# A minibinder for an HxlR-type helix-turn-helix protein

The target is a bacterial HTH hxlR-type domain-containing protein: MEKMTTQADCSHVECLREPPPEIAATLAVLDGKWKMLILWQLFRRTCRFNEMRRAIPGVSQHMLTVQLRELESEGIISRTVFPEVPPRVEYALTEHGRSLGHVMRALYEWGETHLARAPLSHPAKADAVQAENRI

The starting binder has 75 residues: PSPAERRRQTVAYLREQIAIARGLVANVEDEGFRKEMQRRLDLAARLVADEAVPLAEVKRRISSVFNAQFDHVAQ

Computed backbone of the complex, before any changes:
């Protein structure tokens, strides 16, 4: 079976020119106007639909429904229906969704370093990150 | 902006970050972890009002809460 490895060599090298699809998949989970805001609420606590809608200024009921459905379909959040009258519906991070905490930590740490490097449109952020002991 | 005006802007930003962090940890079920995070934020709030305290020290205390909470959620 000597020739199987040689058949893939050229096309395999060309595929390595693009970033791994794992990076794109991660960004897609976080991308969009509303997904990060939804995930932020769920990092805080399990939420009912209307609690989340009230906590996210400007989101419509339709848009929130669409975004929650997408996150659920990707296994990031779970939707639980409690058998009450009327039924109570709650949204929470799954175990997989909670693992995004590692990603958030890395993003936060990198962002702190990034904001400290330049005089931004928010100079207060840069000053707070950089050492103030030289004033 | 003057140094005093820049400091006032930085203080306002840090107070906003403290409020965000309080909201982030308010409903954490682990009482010991939650109380420790709240203690750090209470201290940061006192220190930000003290002109003798370097604002970078206040920021480090606030950042420690965000980092700890992200790690806590991921466990």
């Amino acid at each position: 079976m000597e020739k199987m490895t040689t058949q893939a060599d050229c096309s395999h090298v060309e595929c390595l020119r693009e970033p791994p699809p794992e990076i794109a998949a991660t960004l897609a989970v976080l991308d969009g106007k509303w997904k990060m805001l939804i995930l932020w609420q769920l990092f805080r606590r399990t939420c009912r639909f209307n609690e989340m809608r009230r906590a996210i200024p400007g989101v419509s009921q339709h848009m929130l429904t669409v975004q929650l459905r997408e996150l659920e379909s990707e296994g990031i959040i779970s939707r639980t229906v409690f058998p009450e009258v009327p039924p109570r519906v709650e949204y929470a991070l799954t175990e997989h969704g909670r693992s995004l905490g590692h990603v958030m930590r890395a993003l936060y740490e990198w962002g702190e370093t990034h904001l400290a490097r330049a005089p931004l449109s928010h100079p207060a952020k840069a000053d707070a990150v950089q050492a103030e002991n030289r004033i | 902006p003057s140094p005093a005006e820049r400091r006032r802007q930085t203080v306002a930003y840090l107070r906003e970050q403290i409020a965000i962090a309080r909201g982030l940890v308010a409903n954490v079920e682990d009482e010991g972890f939650r109380k420790e995070m709240q203690r750090r934020l209470d201290l940061a709030a006192r220190l930000v009002a003290d002109e003798a305290v370097p604002l970078a020290e206040v920021k480090r205390r606030i950042s420690s809460v965000f980092n700890a909470q992200f790690d806590h959620v991921a466990q």

The target's site has a nonpolar surface of W40, F43, M104 and Y108, bordered by R44, R45, R98, R105, E109 and E112. The binder lays helix 3 along it, while helix 1 reaches the target's R44, R45 and C-terminal tail. All structures and binding effects here come from computation, without measurement.

Each mutant is compared with the parent, the best design so far, which changes only where stated. Replacements are always in the binder, and the residues they contact are the target's.

## The arginine rim and helix 3

Binder N27 rests against target R45, and N67 against R105. What does N27D+N67L do? Predicted binding is stronger, and this mutant becomes the parent. D27 forms a salt bridge with R45, while L67 spreads across R105, Y108 and E109. Charge pairing and broader packing may both contribute.

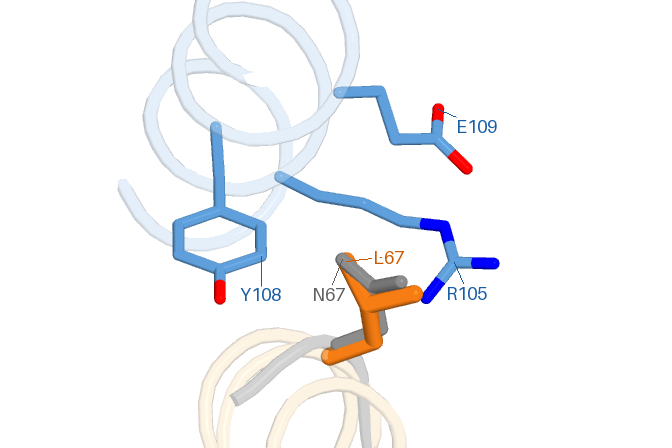
N67L beside R105, Y108 and E109, with the old side chain gray, the new one orange and target residues blue. Here and below, any dashes link polar atoms that lie close in one sampled model; some don't hold up in repeat predictions, and the text doesn't count them.

Binder D71 forms a salt bridge with target R105, and A74 sits against G101 and H102. How does D71Q+A74D fare? It comes out far behind in the prediction, with no reliable placement on the target. Plausibly, it sacrifices a charge pair while forcing a carboxylate into a space suited to a methyl group.

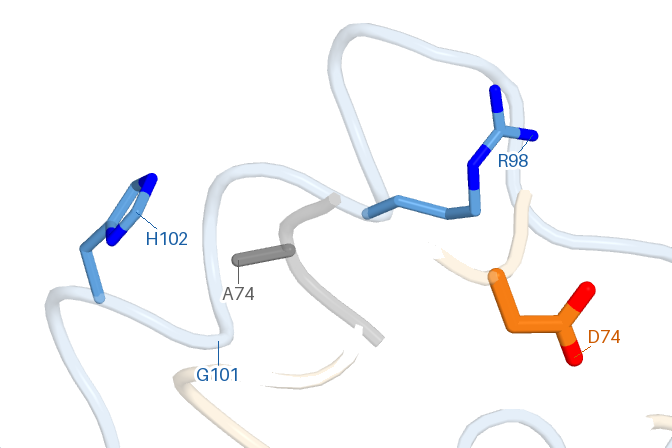
A74D, overlaid on the parent's pose, near target R98, G101 and H102.

What about K59I+F66L, where K59 pairs with target E112 and touches A128, and F66 contacts W40 and Y108? The mutant is a poorer predicted binder. I59 keeps only A128, L66 keeps only Y108, and binder D27 loses its salt bridge. Any of these losses could matter.

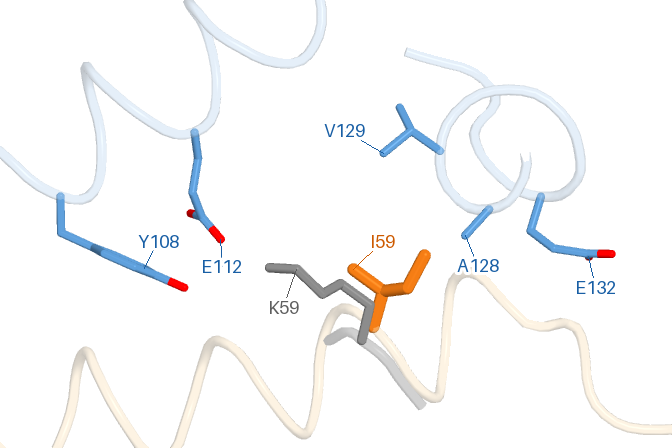
K59I with target Y108, E112, A128, V129 and E132.

Binder V73 lies against target F43 and R98, near the D71 bridge to R105. What follows from D71Q+V73E? The calculation strongly disfavors it and finds no dependable pose. Although glutamate might pair with R98, placing a charge against F43 while neutralizing position 71 probably costs more.

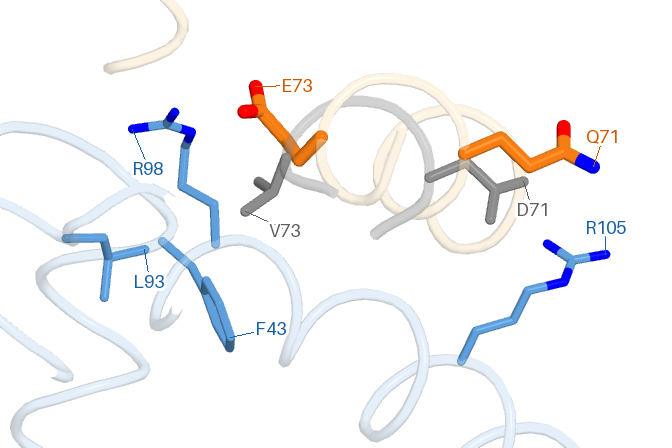
V73E and D71Q, overlaid on the parent's pose, with target F43, L93, R98 and R105.

Binder L14 touches target A128, and S63 hydrogen-bonds to Y108 and E112. Does L14Y+S63K change anything? Predicted binding is about the same. The binder shifts, Y14 has no stable partner, and K63 bridges to E112 while leaning on Y108, perhaps an even trade.

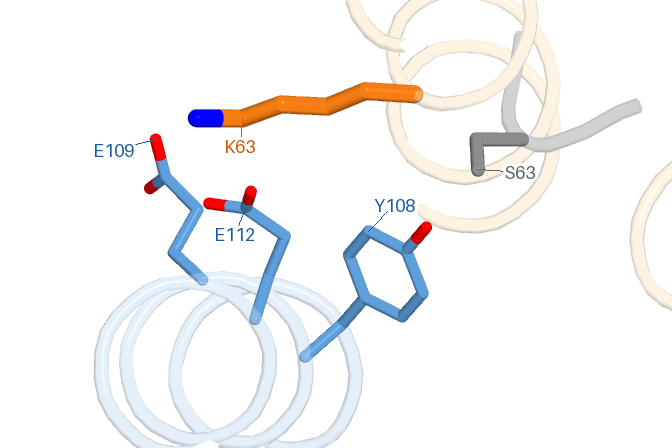
S63K beside target Y108, E109 and E112.

## Around the target's W40, F43 and R44

Binder D27 pairs with target R45, and Q69 hydrogen-bonds to the F43 backbone. Where does D27Y+Q69L land? Predicted binding is much weaker. Y27 lies against R44 and R45 without a charge to pair, and L69 makes no lasting contact, so the lost polar interactions are a likely cause.

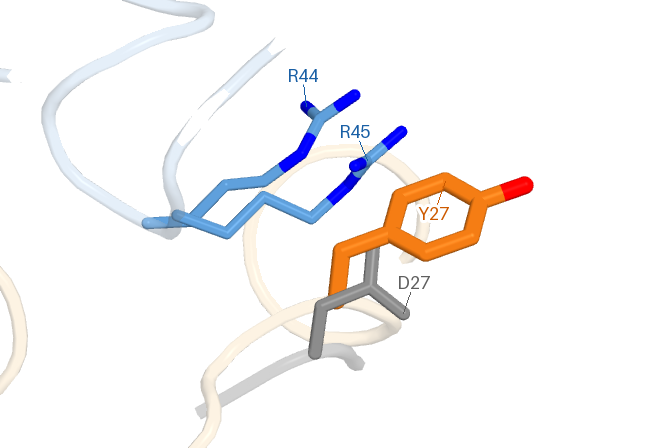
D27Y with target R44 and R45.

Binder G23 hydrogen-bonds through its backbone to target R44, while P54, in a loop, has no regular partner. What of G23D+P54T? It is predicted to improve binding, and both replacements carry forward. D23 keeps the hydrogen bond and adds a salt bridge to R44. T54 stays unengaged, so the bridge is the likelier explanation, though it is not tested alone.

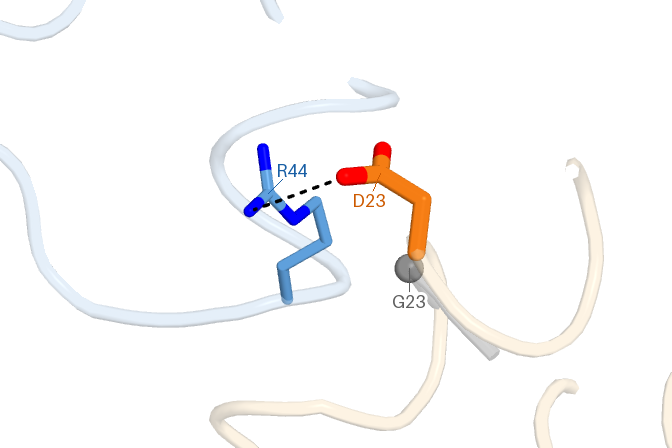
G23D beside target R44.

Binder I20 grazes target W40, while F70 nestles among W40, G101, M104, R105 and Y108. How does I20S+F70L compare? It is a far poorer predicted binder. S20 loses contact, and L70 gains F43 but gives up W40, G101 and Y108. Leucine seems unable to fill the ring's place.

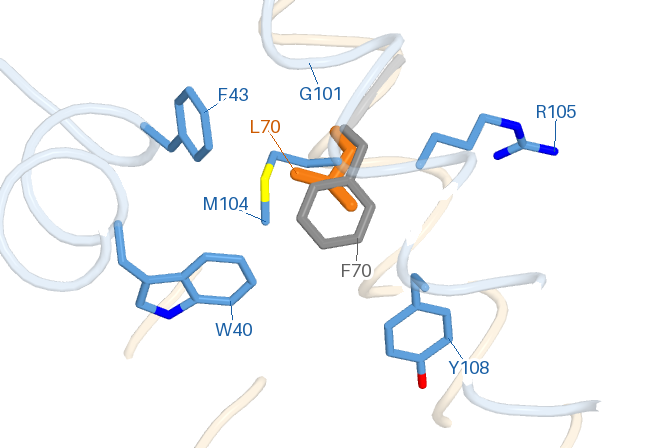
F70L among target W40, F43, G101, M104, R105 and Y108.

Suppose T54P+Q69H restores the loop proline and replaces the glutamine bonded to target F43. What then? The prediction is essentially unchanged. H69 makes the same hydrogen bond to the backbone, and P54 remains unengaged, suggesting that position 54 matters little.

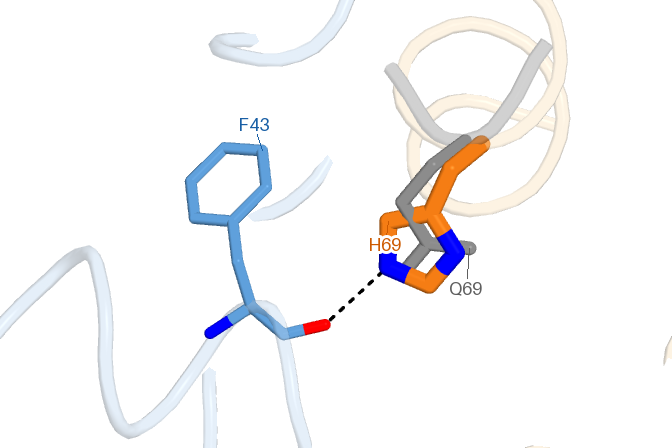
Q69H beside target F43.

## The target's Y108 helix and tail

Binder A56 has no stable contact, whereas L67 covers target R105, Y108 and E109. What does A56K+L67K bring? Predicted binding is far weaker. K67 reaches E112, but the pose shifts and binder K59 loses its bonds to E112 and Y108, as S63 does to Y108. The new bridge apparently displaces an existing network.

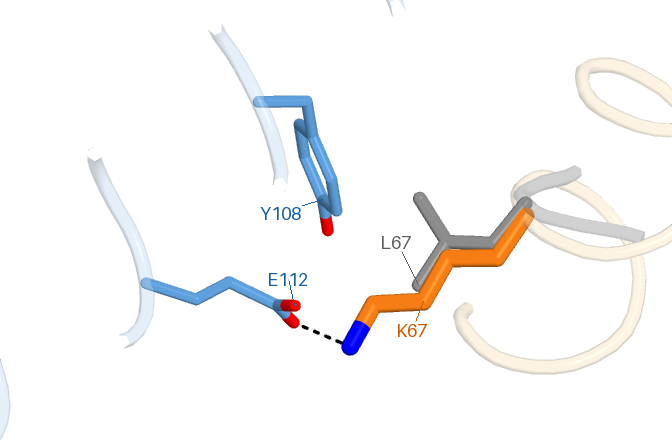
L67K with target Y108 and E112, the parent overlaid on the new pose.

Neither Q9 nor E57 of the binder holds onto the target. Does Q9H+E57Q register? It comes out about level in the prediction. H9 merely brushes target A124 and Q57 stays free, as might be expected at the periphery.

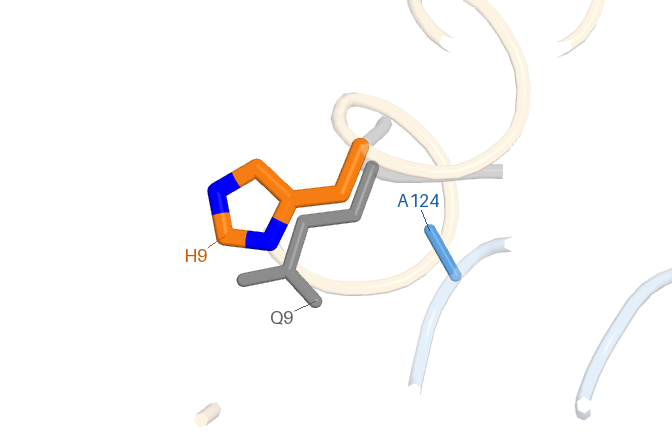
Q9H near target A124.

How about T10E+L67F, where T10 skims target D127 and L67 spans R105, Y108 and E109? This pair is predicted to impair binding greatly. E10 has no partner. F67 keeps leucine's neighbors, but the binder moves and its K59 and S63 lose polar bonds, perhaps to accommodate the larger ring.

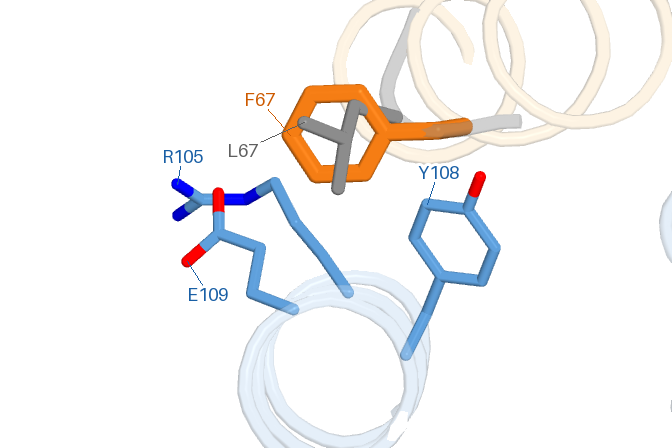
L67F against target R105, Y108 and E109.

Binder L24 and F70 both touch target W40, and F70 extends to Y108. What happens with L24F+F70I? It falls far behind in the prediction. F24 adds contact with R44, but I70 misses Y108, and other helix 3 contacts disappear. A ring added on helix 1 seemingly cannot substitute for the one at 70.

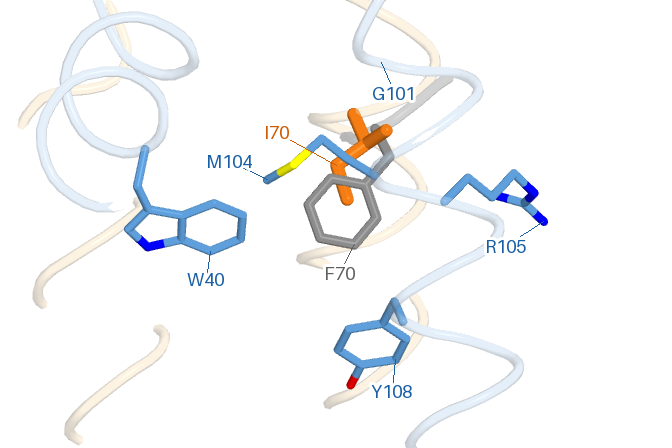
F70I among target W40, G101, M104, R105 and Y108.

Binder K59 bonds to target Y108 and E112, while R60 has no consistent partner. How is K59L+R60I judged? The calculation heavily disfavors it, and the binding geometry is uncertain. Removing two positive charges near an acidic part of the target may be responsible.

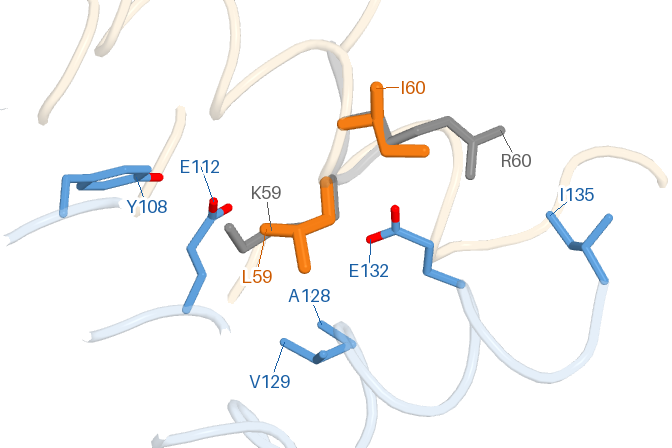
K59L and R60I, overlaid on the parent's pose, with target Y108, E112, A128, V129, E132 and I135.

## Both flanks of helix 3

Binder Q9 is unengaged, and Q69 bonds to the backbone of target F43. What does Q9R+Q69F yield? It comes out ahead in the prediction and becomes the parent. R9 stays free, while F69 packs against F43 and R44. The pose shifts, bringing binder E29 to R44 and R45, while S63 leaves Y108 and F66 leaves W40. The ring may supply packing that leucine at 69 did not.

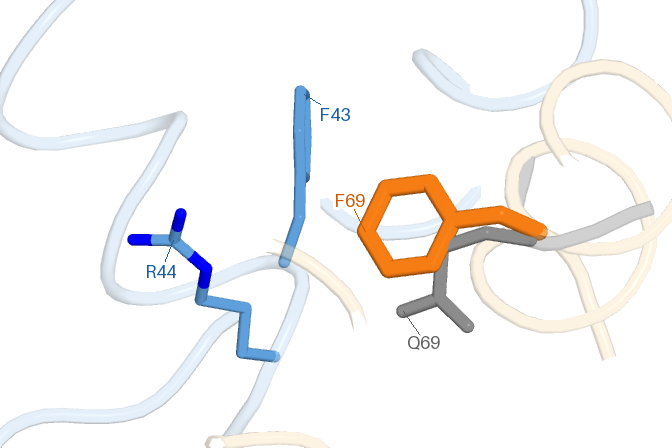
Q69F with target F43 and R44.

Binder E29 now shares a backbone hydrogen bond with target R44 and touches R45, while L67 still covers R105, Y108 and E109. And E29N+L67F? Predicted binding is weaker. N29 only grazes the two arginines, and F67 reaches no new residue. The loosened loop, the added bulk or both could account for it.

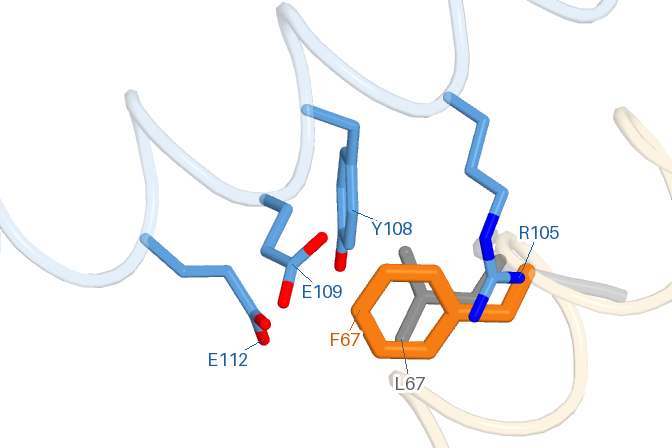
L67F beside target R105, Y108, E109 and E112.

With binder R9 free and F66 against target Y108, what comes of R9E+F66Y? The calculation shows no real preference. Y66 keeps the Y108 contact and E9 stays free. Binder D23 loses its bridge to R44 as F69 gains W40, changes that may offset each other.

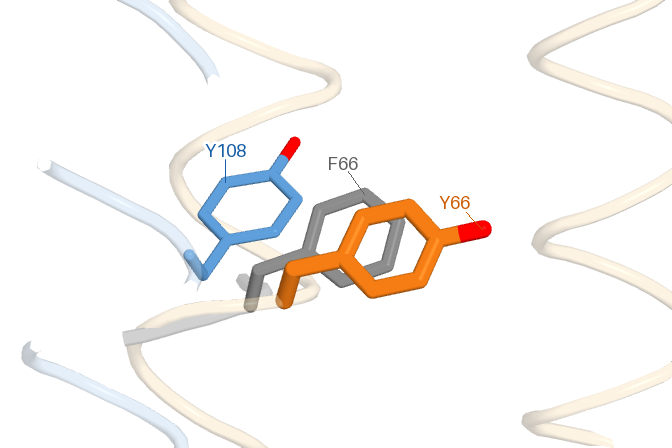
F66Y beside target Y108.

Binder D27 and D71 pair with target R45 and R105, respectively. What is the effect of D27N+D71E? The mutant is a much poorer predicted binder. Both bridges vanish, as do binder E29's contacts. Asparagine lacks the charge, and glutamate, which hardly meets R105, may be too long.

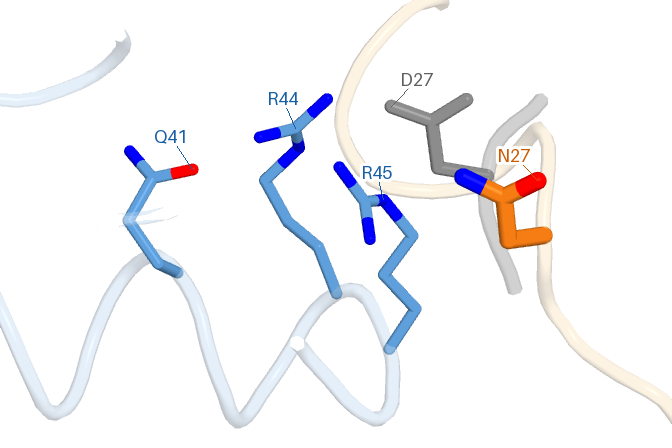
D27N with target Q41, R44 and R45.

Binder S63 hydrogen-bonds to target E112, a turn from where L67 meets Y108. How does S63N+L67K do? It is predicted to impair binding severely, leaving no trustworthy pose to inspect. Losing leucine's nonpolar packing would fit both L67K mutants, though N63 may contribute.

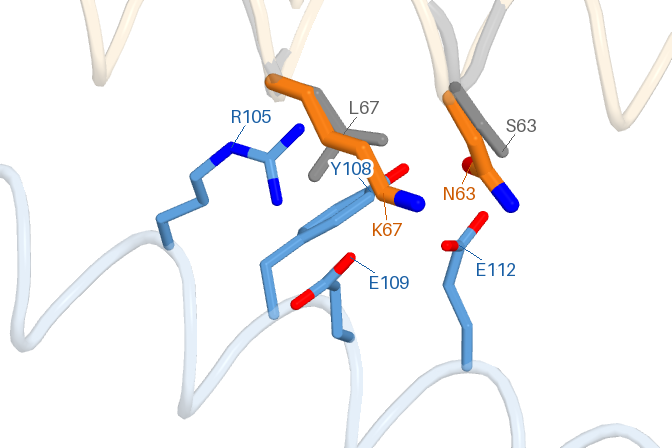
L67K and S63N, overlaid on the parent's pose, with target R105, Y108, E109 and E112.

## The whole interface

The best design carries Q9R+G23D+N27D+P54T+N67L+Q69F. It has a confidently modelled interface and is a far better predicted binder than the start.

Its sequence is: PSPAERRRRTVAYLREQIAIARDLVADVEDEGFRKEMQRRLDLAARLVADEAVTLAEVKRRISSVFLAFFDHVAQ

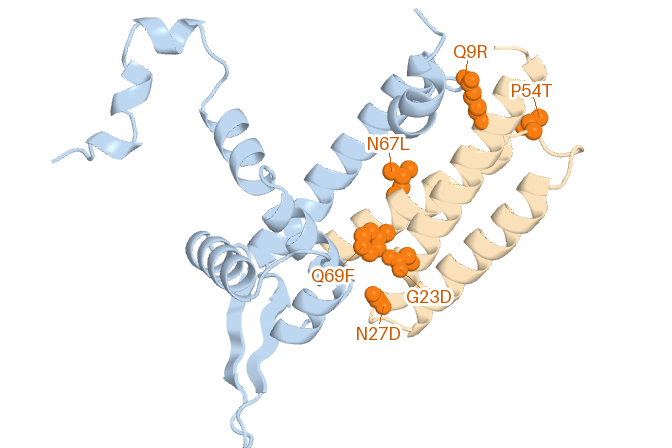
The final complex, with the target pale blue, the binder pale orange and side chains that differ from the start as orange spheres.

What does this target want? Because replacements come in pairs, each position's role is an inference. The predictions favor a nonpolar face on binder helix 3: phenylalanine at 70 among target W40, M104 and Y108, leucine at 67, phenylalanine at 69 against F43, and an aromatic ring at 66. Compact, uncharged V73 and A74 extend that face, and binder L24 covers target W40.

Around it, they favor binder aspartates at 23, 27 and 71, facing target R44, R45 and R105, and serine or lysine at 63 for E112. Binder positions 9 and 54 appear tolerant. The predictions disfavor mutants that shrink F70, put lysine or phenylalanine at 67, place acids at 73 or 74, make K59 nonpolar, or give up the aspartate at 27 or 71.